A binder at this site must cover a greasy patch of leucine, isoleucine and phenylalanine without stranding the histidines and amides beside it. The target is the CRISPR-associated endonuclease Cas3'' from Claveliimonas bilis, or possibly one domain of it.

Target sequence: MEKYVAHRNEFTGSIQTVKVHCENTAELCRKFSIPELKDFLFVIGLLHDVGKYQESFTKRINGANIRVEHSTCGALAACENYTTGPMALMMEYCIAGHHSGIPDGGFANDSSDMPTLQGRMKRQFEDYSEYKSELFLPELIVFLFNRIRVSKGYEPLI

Starting two-helix minibinder: SDEDDEEEEEMAVKMVSQFIRLLMLMSGGDPDSLPFRTEEELEEFRDELTDLIREQVKELLSR

Predicted starting complex, target first:
């Protein structure tokens, strides 16, 4: 019987749950942020590893020799829980890229095997929805984020 | 190993720095000039970076 485990300490044998890992990372992201962005970066940290709620990730932590993609799950969770404005899109990029770096945006017709944000957001994952019962997702002020524009914009869709 | 504390700080610095790089790219800055690897490196640049980010965010939000 195993809780959702993110890490196991080899020296003490203690575990860190996915909930605690995500909450700790969220607080650190908020700590390293500036006042204007604290809640936004808190959410980035909170969601970054929700893919560790997948059954296959539990099997991997328990010793199975398998590969489990989990960073895209956090980007999908951000998309599901927040609007698609420019700041929400930045959350998706940062979360999707927390292991391998910020991906190219890609095109709307990219297939799911493409390494672009557009392609990766089409991938299918095991159920990771347990994060919804374990993590509290704060509201973000969508009005402010919808007004954020840049002179060049992102070219993530090209 | 004591991976959780170190990994969480490294991950947080990475995600914050990636977000700051995206903001600088959106504003025409040089995102490659702001590498952060540790909490100490982030704090070392905090004052200059805070001023830069605040000006960029204020510009973005004033539209």
């Amino acid at each position: 019987m195993e809780k959702y485990v993110a890490h196991r300490n080899e020296f003490t044998g203690s575990i860190q749950t996915v909930k605690v890992h995500c909450e700790n990372t969220a607080e650190l992201c908020r700590k390293f942020s500036i006042p204007e962005l604290k809640d936004f970066l808190f959410v980035i940290g909170l969601l970054h590893d929700v893919g560790k709620y997948q059954e296959s990730f539990t099997k991997r932590i328990n010793g199975a020799n398998i590969r489990v993609e989990h960073s895209t799950c956090g980007a999908l969770a951000a998309c599901e829980n927040y609007t698609t404005g420019p700041m929400a899109l930045m959350m998706e990029y940062c979360i999707a890229g927390h292991h391998s770096g910020i991906p190219d945006g890609g095109f709307a017709n990219d297939s799911s095997d493409m390494p672009t944000l557009q392609g990766r957001m089409k991938r299918q994952f095991e159920d990771y929805s347990e994060y919804k019962s374990e993590l509290f997702l704060p509201e973000l002020i969508v009005f402010l984020f919808n007004r954020i524009r840049v002179s060049k914009g992102y070219e993530p869709l090209i | 190993s004591d991976e959780d504390d170190e990994e969480e700080e490294e991950m947080a610095v990475k995600m914050v720095s990636q977000f700051i790089r995206l903001l600088m790219l959106m504003s025409g800055g040089d995102p490659d000039s702001l590498p952060f690897r540790t909490e100490e490196e982030l704090e070392e640049f905090r004052d200059e970076l805070t001023d830069l980010i605040r000006e960029q965010v204020k510009e973005l939000l004033s539209r």

All structures and changes in binding reported here are computed, not measured. Each round alters the template, the best binder so far.

## Round 1

Q: Does L22P/M26I/L60F hurt predicted binding?

A: Yes, and no reliable pose emerges. In the first helix, binder Leu22 and Met26 cover target Met90; Leu60, in the second, grazes target Ile148. Proline may disrupt the first helix, though its effect is not isolated.

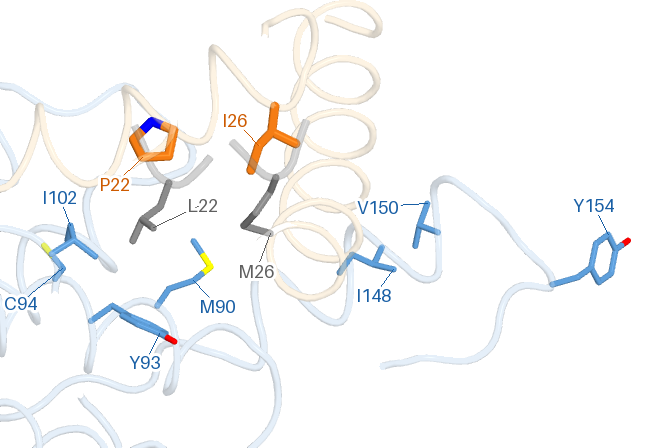
L22P/M26I near target Met90, Tyr93 and Ile102, with old side chains gray, new ones orange and target residues blue. In every panel, a dashed line is a polar contact in that particular model; a bond that most other predictions lack is treated as absent in the text.

## Round 2

Q: How does L25R/I53A/Q56R compare with the template?

A: It probably matches it in predicted binding. Binder position 53 loses target Ile34, while the new arginines only brush target Ile102 and Pro35. Ile53 seems dispensable in this combination.

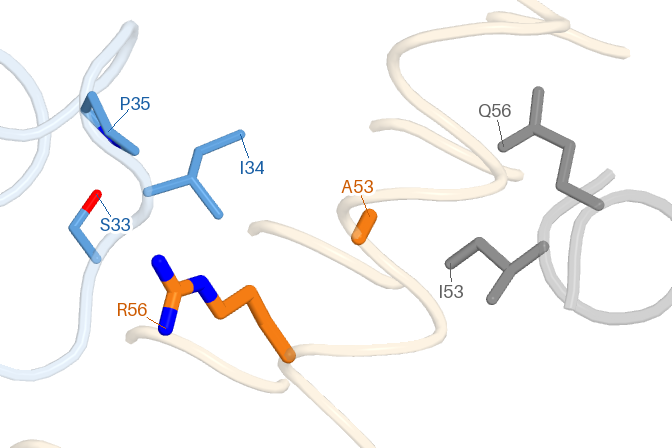
Q56R/I53A near target Ile34 and Pro35, with the old binder laid onto the new pose.

## Round 3

Q: Would E3Q/A12I/L42M tighten or loosen the modelled grip?

A: Loosen it greatly, leaving no dependable pose. Binder Ala12 nestles against target Leu28, Cys29 and Phe32, where branched isoleucine may not fit. Binder Leu42 also meets that phenylalanine; Glu3 has no steady partner.

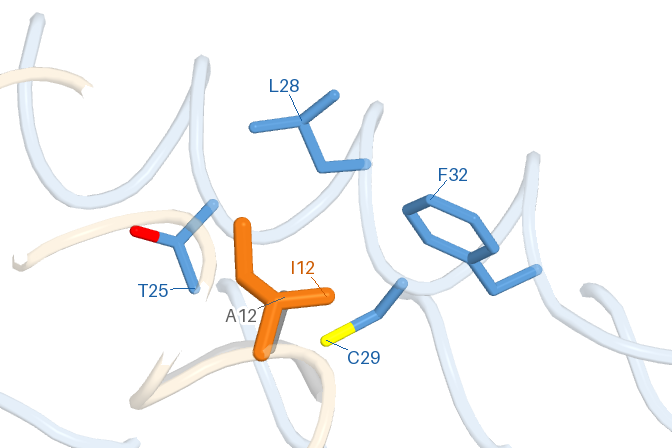
A12I beside target Leu28, Cys29 and Phe32.

## Round 4

Q: Is E8I/A12W/E39W expected to increase affinity?

A: No, a decrease is expected, and the pose is uncertain. Isoleucine cannot make binder Glu8's hydrogen bonds to target Gln16, His21 and Asn24. Tryptophan cannot keep binder Glu39's salt bridge to target Lys31, and may crowd position 12.

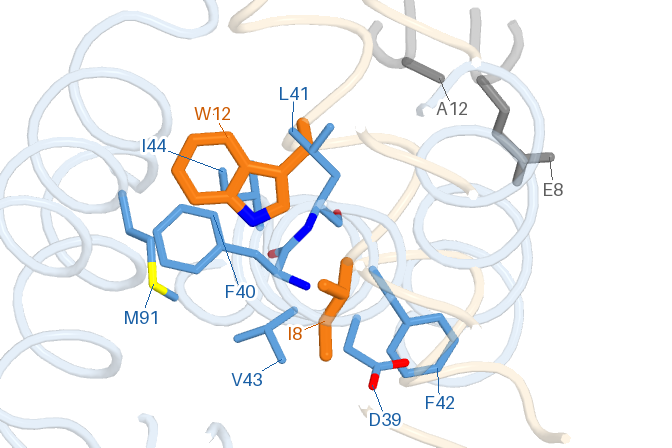
A12W/E8I laid onto the earlier pose, with target Phe40, Leu41 and Ile44.

## Round 5

Q: Does K14L/M15W/M26W hurt predicted binding?

A: Yes, and the binder cannot be placed reliably. Its Lys14 hydrogen-bonds to the backbone of target His98 and His99, which leucine's side chain cannot do. Rigid tryptophan may also fit poorly where flexible binder Met15 meets target Ile44, His48 and His98.

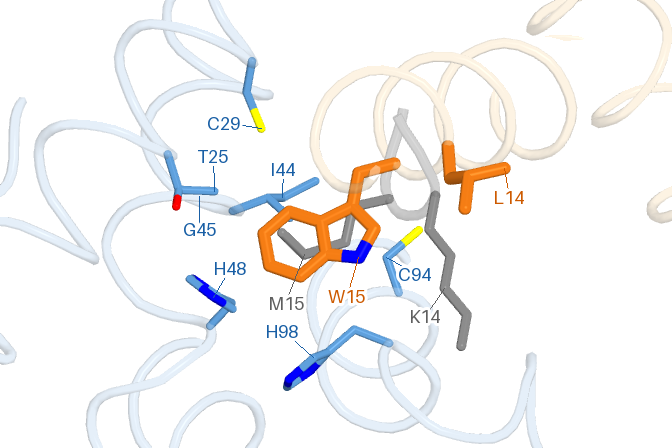
M15W/K14L near target Ile44, His48 and His98.

## Round 6

Q: How does E9Y/S27T/R46Q measure up to the template?

A: Predicted binding is about the same. Binder position 9 trades target Leu28 for Phe32, Gln46 hydrogen-bonds to the backbone of target Lys31, and Thr27 finds no partner. A new hydrogen bond need not bring a net gain.

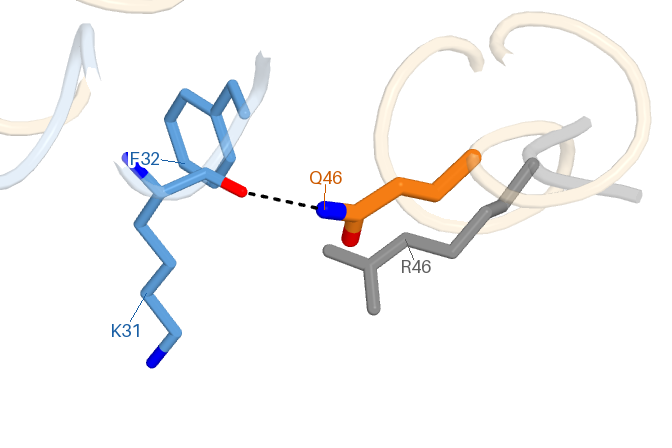
R46Q beside target Lys31 and Phe32.

## Round 7

Q: Would V16I/Q18L/M26F tighten or loosen the modelled grip?

A: Loosen it, with no trustworthy pose. Binder Val16 sits against target Cys29, Phe32 and Leu41, perhaps with little spare room. Leucine forfeits binder Gln18's hydrogen bond to the backbone of target Gly97, and position 26 gains bulk. Any could be responsible.

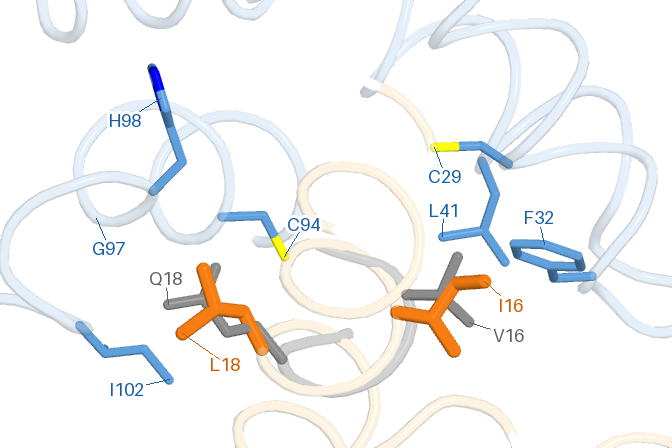
Q18L/V16I near target Cys29, Phe32, Leu41 and Gly97.

## Round 8

Q: Is S1N/E8D/M26Y expected to increase affinity?

A: No, little difference is expected. The shorter binder Asp8 keeps the hydrogen bonds to target Gln16, His21 and Asn24, Tyr26 still covers target Met90, and Asn1 bonds to target Ser14. As the binder resettles, its Val16 loses target Phe32, perhaps offsetting any gain.

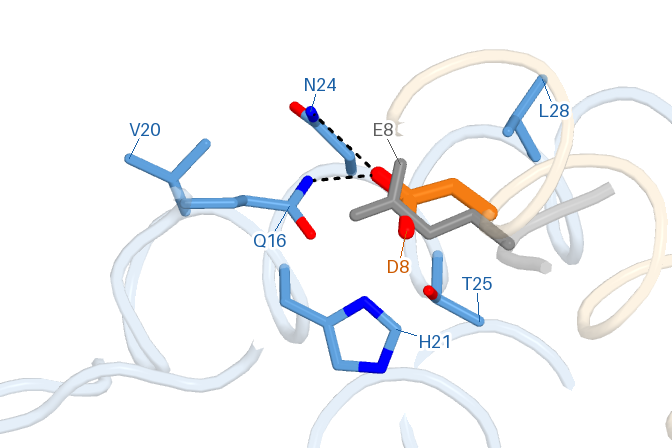
E8D beside target Gln16, His21 and Asn24.

## Round 9

Q: Does E7R/E8D/S33R hurt predicted binding?

A: No, it helps greatly, and this becomes the template. Binder Arg7 lies against target His7, a contact glutamate did not hold. Asp8 keeps its hydrogen bonds, Arg33 has no steady partner, and binder Met15 reaches target Ile95. Since E8D brought no gain in round 8's combination, the arginines probably matter, perhaps partly by reducing the binder's negative charge.

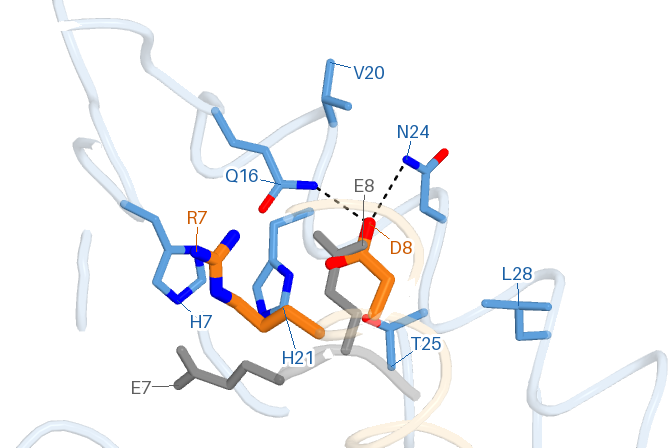
E8D/E7R near target His7, Gln16, His21 and Asn24.

## Round 10

Q: How does E9D/V13I/R46K fare against the template?

A: It is predicted to bind less well. Binder Asp9 only skims target Phe32, Ile13 keeps hold of it, and Lys46 is unengaged. The binder moves, and its Asp4 gains salt bridges to target Lys52 and Arg60. These apparently fail to repay losses such as binder Arg7's contact with target His7.

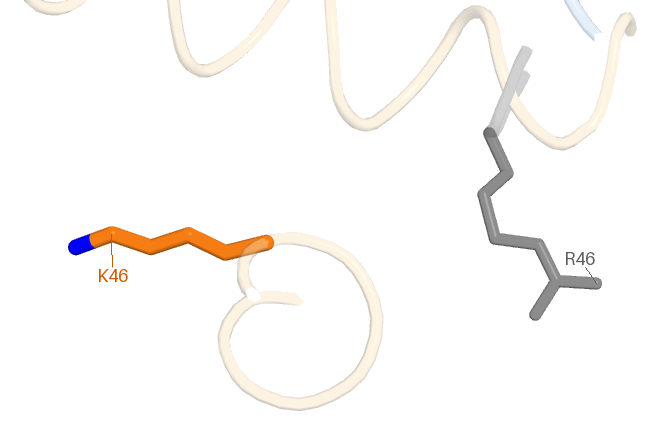
R46K with the old binder laid onto the new pose and no target residue close enough to draw.

## Round 11

Q: Would A12Q/K14I/R46A tighten or loosen the modelled grip?

A: Loosen it sharply, and no credible pose remains. Isoleucine removes binder Lys14's bond to the backbone of target His98, while Arg46 has no steady contact to lose. Glutamine, like isoleucine and tryptophan before it, may be too large for binder position 12.

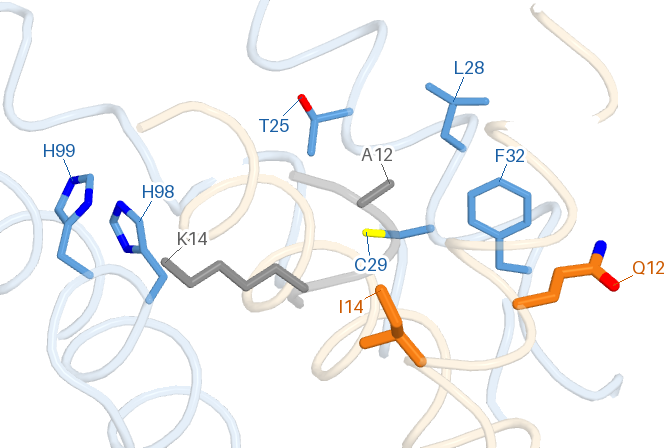
A12Q/K14I laid onto the earlier pose, near target Leu28, Phe32 and His98.

## Round 12

Q: Is D8E/Q18L/E59A expected to increase affinity?

A: No, a large decrease is expected. Binder Glu8 loses the hydrogen bond to target His21, Leu18 exchanges the bond to target Gly97 for contact with Ile102, and position 59 stays unengaged. Binder Met15 also loses target Ile95. The longer acid may suit this template poorly, though glutamate reached the histidine in the starting design.

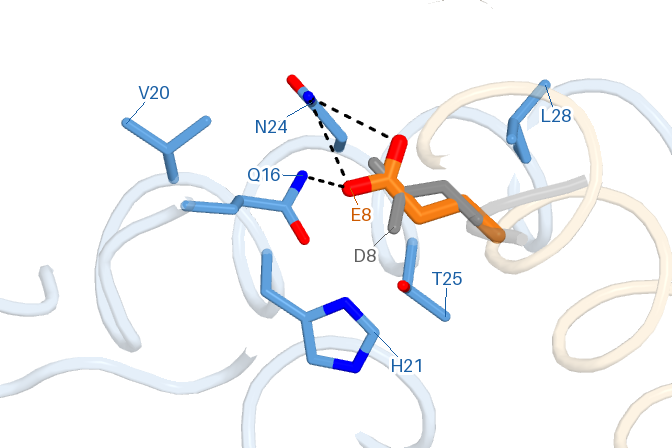
D8E beside target Gln16, His21 and Asn24.

## Round 13

Q: Does D8N/M11L/P35Y hurt predicted binding?

A: Yes, severely, and the pose is unresolved. Asparagine removes the charge from binder Asp8's hydrogen-bond network. Branched leucine may not fit like binder Met11 among target Thr25, His48 and His98. Binder Pro35, in a loop, only grazes the target.

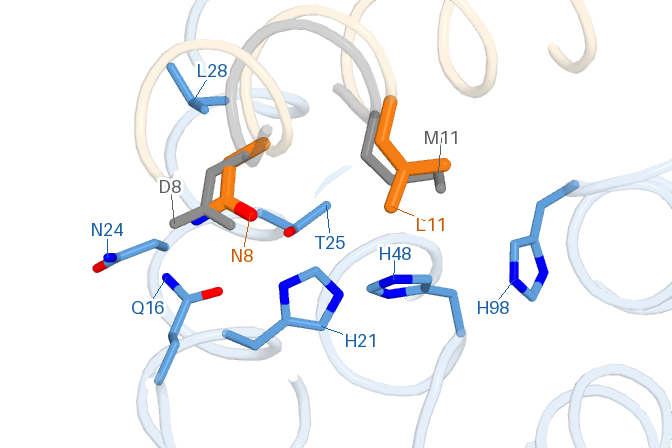
D8N/M11L near target His21, Asn24, His48 and His98.

## Round 14

Q: How does Q18L/G29K/E48R compare with the template?

A: It is predicted to outperform it by far, and becomes the new template. Binder Leu18 rests on target Gly97 and His98, while Lys29 and Arg48 have no steady partners. Binder Val16 regains target Phe32, and binder Phe19 and Met26 reach target Phe145 and Ile148. Q18L also appeared in two losing variants, so the gain may depend on this fuller nonpolar fit or the added positive charge.

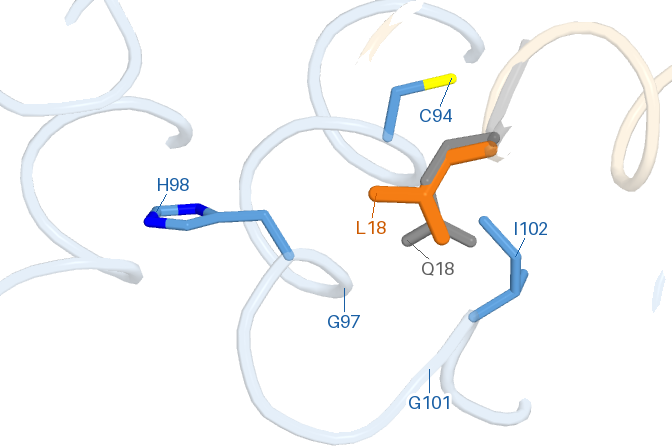
Q18L beside target Gly97, His98 and Ile102.

## Round 15

Q: Would M15L/M26Y/Q56R tighten or loosen the modelled grip?

A: Loosen it. Binder Leu15 trades target Ile95 for Cys29, Tyr26 loses target Met90 and Ile148, and Arg56 is unengaged. Binder Leu49 and Thr50 also release target Phe32, suggesting that the second helix is seated less well.

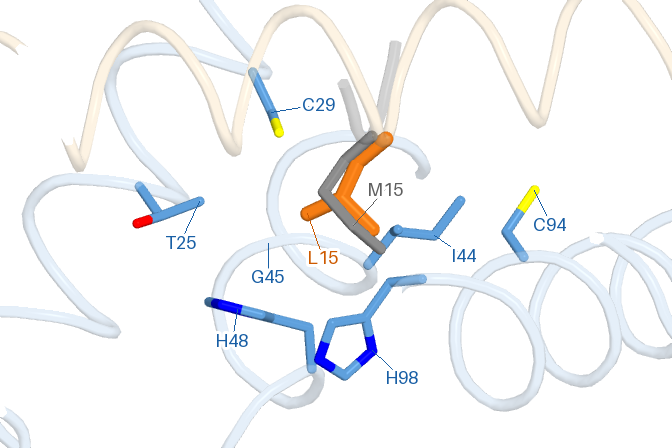
M15L near target Cys29, Ile44, His48 and His98.

## Round 16

Q: Is L22V/M26Y/D32K expected to increase affinity?

A: No, a decrease is expected. Binder Val22 keeps leucine's partners, and Lys32 just brushes target Arg147. Binder Tyr26 leaves target Met90 and Ile148 for Pro86 and Leu89, and the second helix again releases target Phe32.

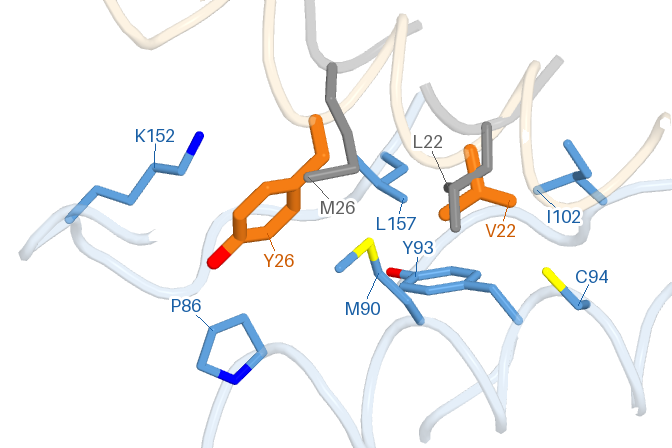
L22V/M26Y near target Pro86, Met90, Tyr93 and Ile102.

## Round 17

Q: Does D4E/M26Y/D32K hurt predicted binding?

A: Yes, greatly. Binder Glu4 keeps target Gln16, but Tyr26 and Lys32 hold nothing steadily, and binder Val16, Leu49 and Thr50 lose target Phe32. Tyrosine at 26, tolerated in round 8, seems ill-suited to this template's pose. The contacts do not clearly explain the larger drop here.

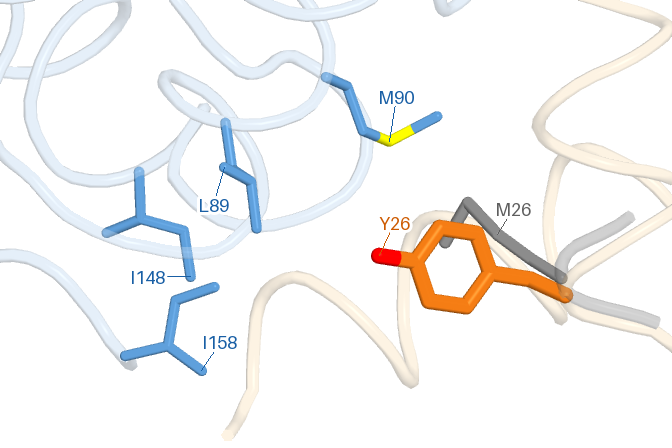
M26Y near target Leu89, Met90 and Ile148.

## What the target wants

The best design comes from round 14 and carries E7R/E8D/Q18L/G29K/S33R/E48R. It has a confidently modelled interface and is predicted to bind far better than the start.

Final sequence: SDEDDERDEEMAVKMVSLFIRLLMLMSGKDPDRLPFRTEEELEEFRDRLTDLIREQVKELLSR

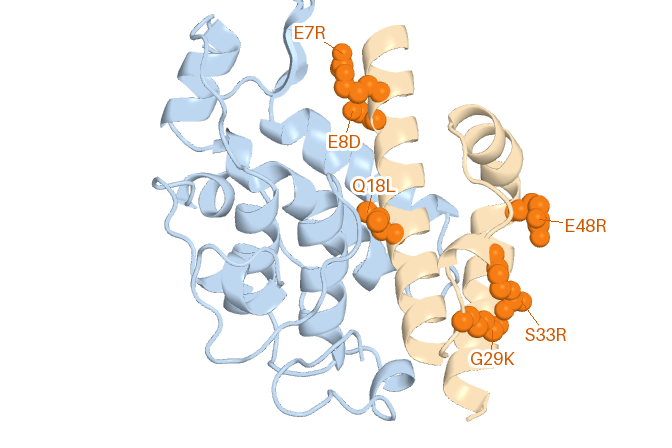
The final complex, with the target pale blue, the binder pale orange and side chains that differ from the start as orange spheres.

The predictions favor a first helix with a polar end and a closely fitted nonpolar face. Binder Arg7 meets target His7, Asp8 bonds to target Gln16, His21 and Asn24, and Lys14 reaches the backbone of target His98. Small Ala12 and Val16 suit the surface around target Cys29 and Phe32, while flexible Met11 and Met15 fit beside target His48 and His98. Binder Leu18 lies over target Gly97, and Phe19, Leu22 and Met26 gather around target Met90. The second helix adds contacts to target Phe32, Ile34, Leu144 and Ile148.

Both gains also make the binder less negative, partly away from the interface. The predictions discourage enlarging position 12, removing the acid at 8 or the lysine at 14, putting proline in the first helix, and placing an aromatic ring at 26 in the final pose. Because the changes came in groups, each preference remains an inference.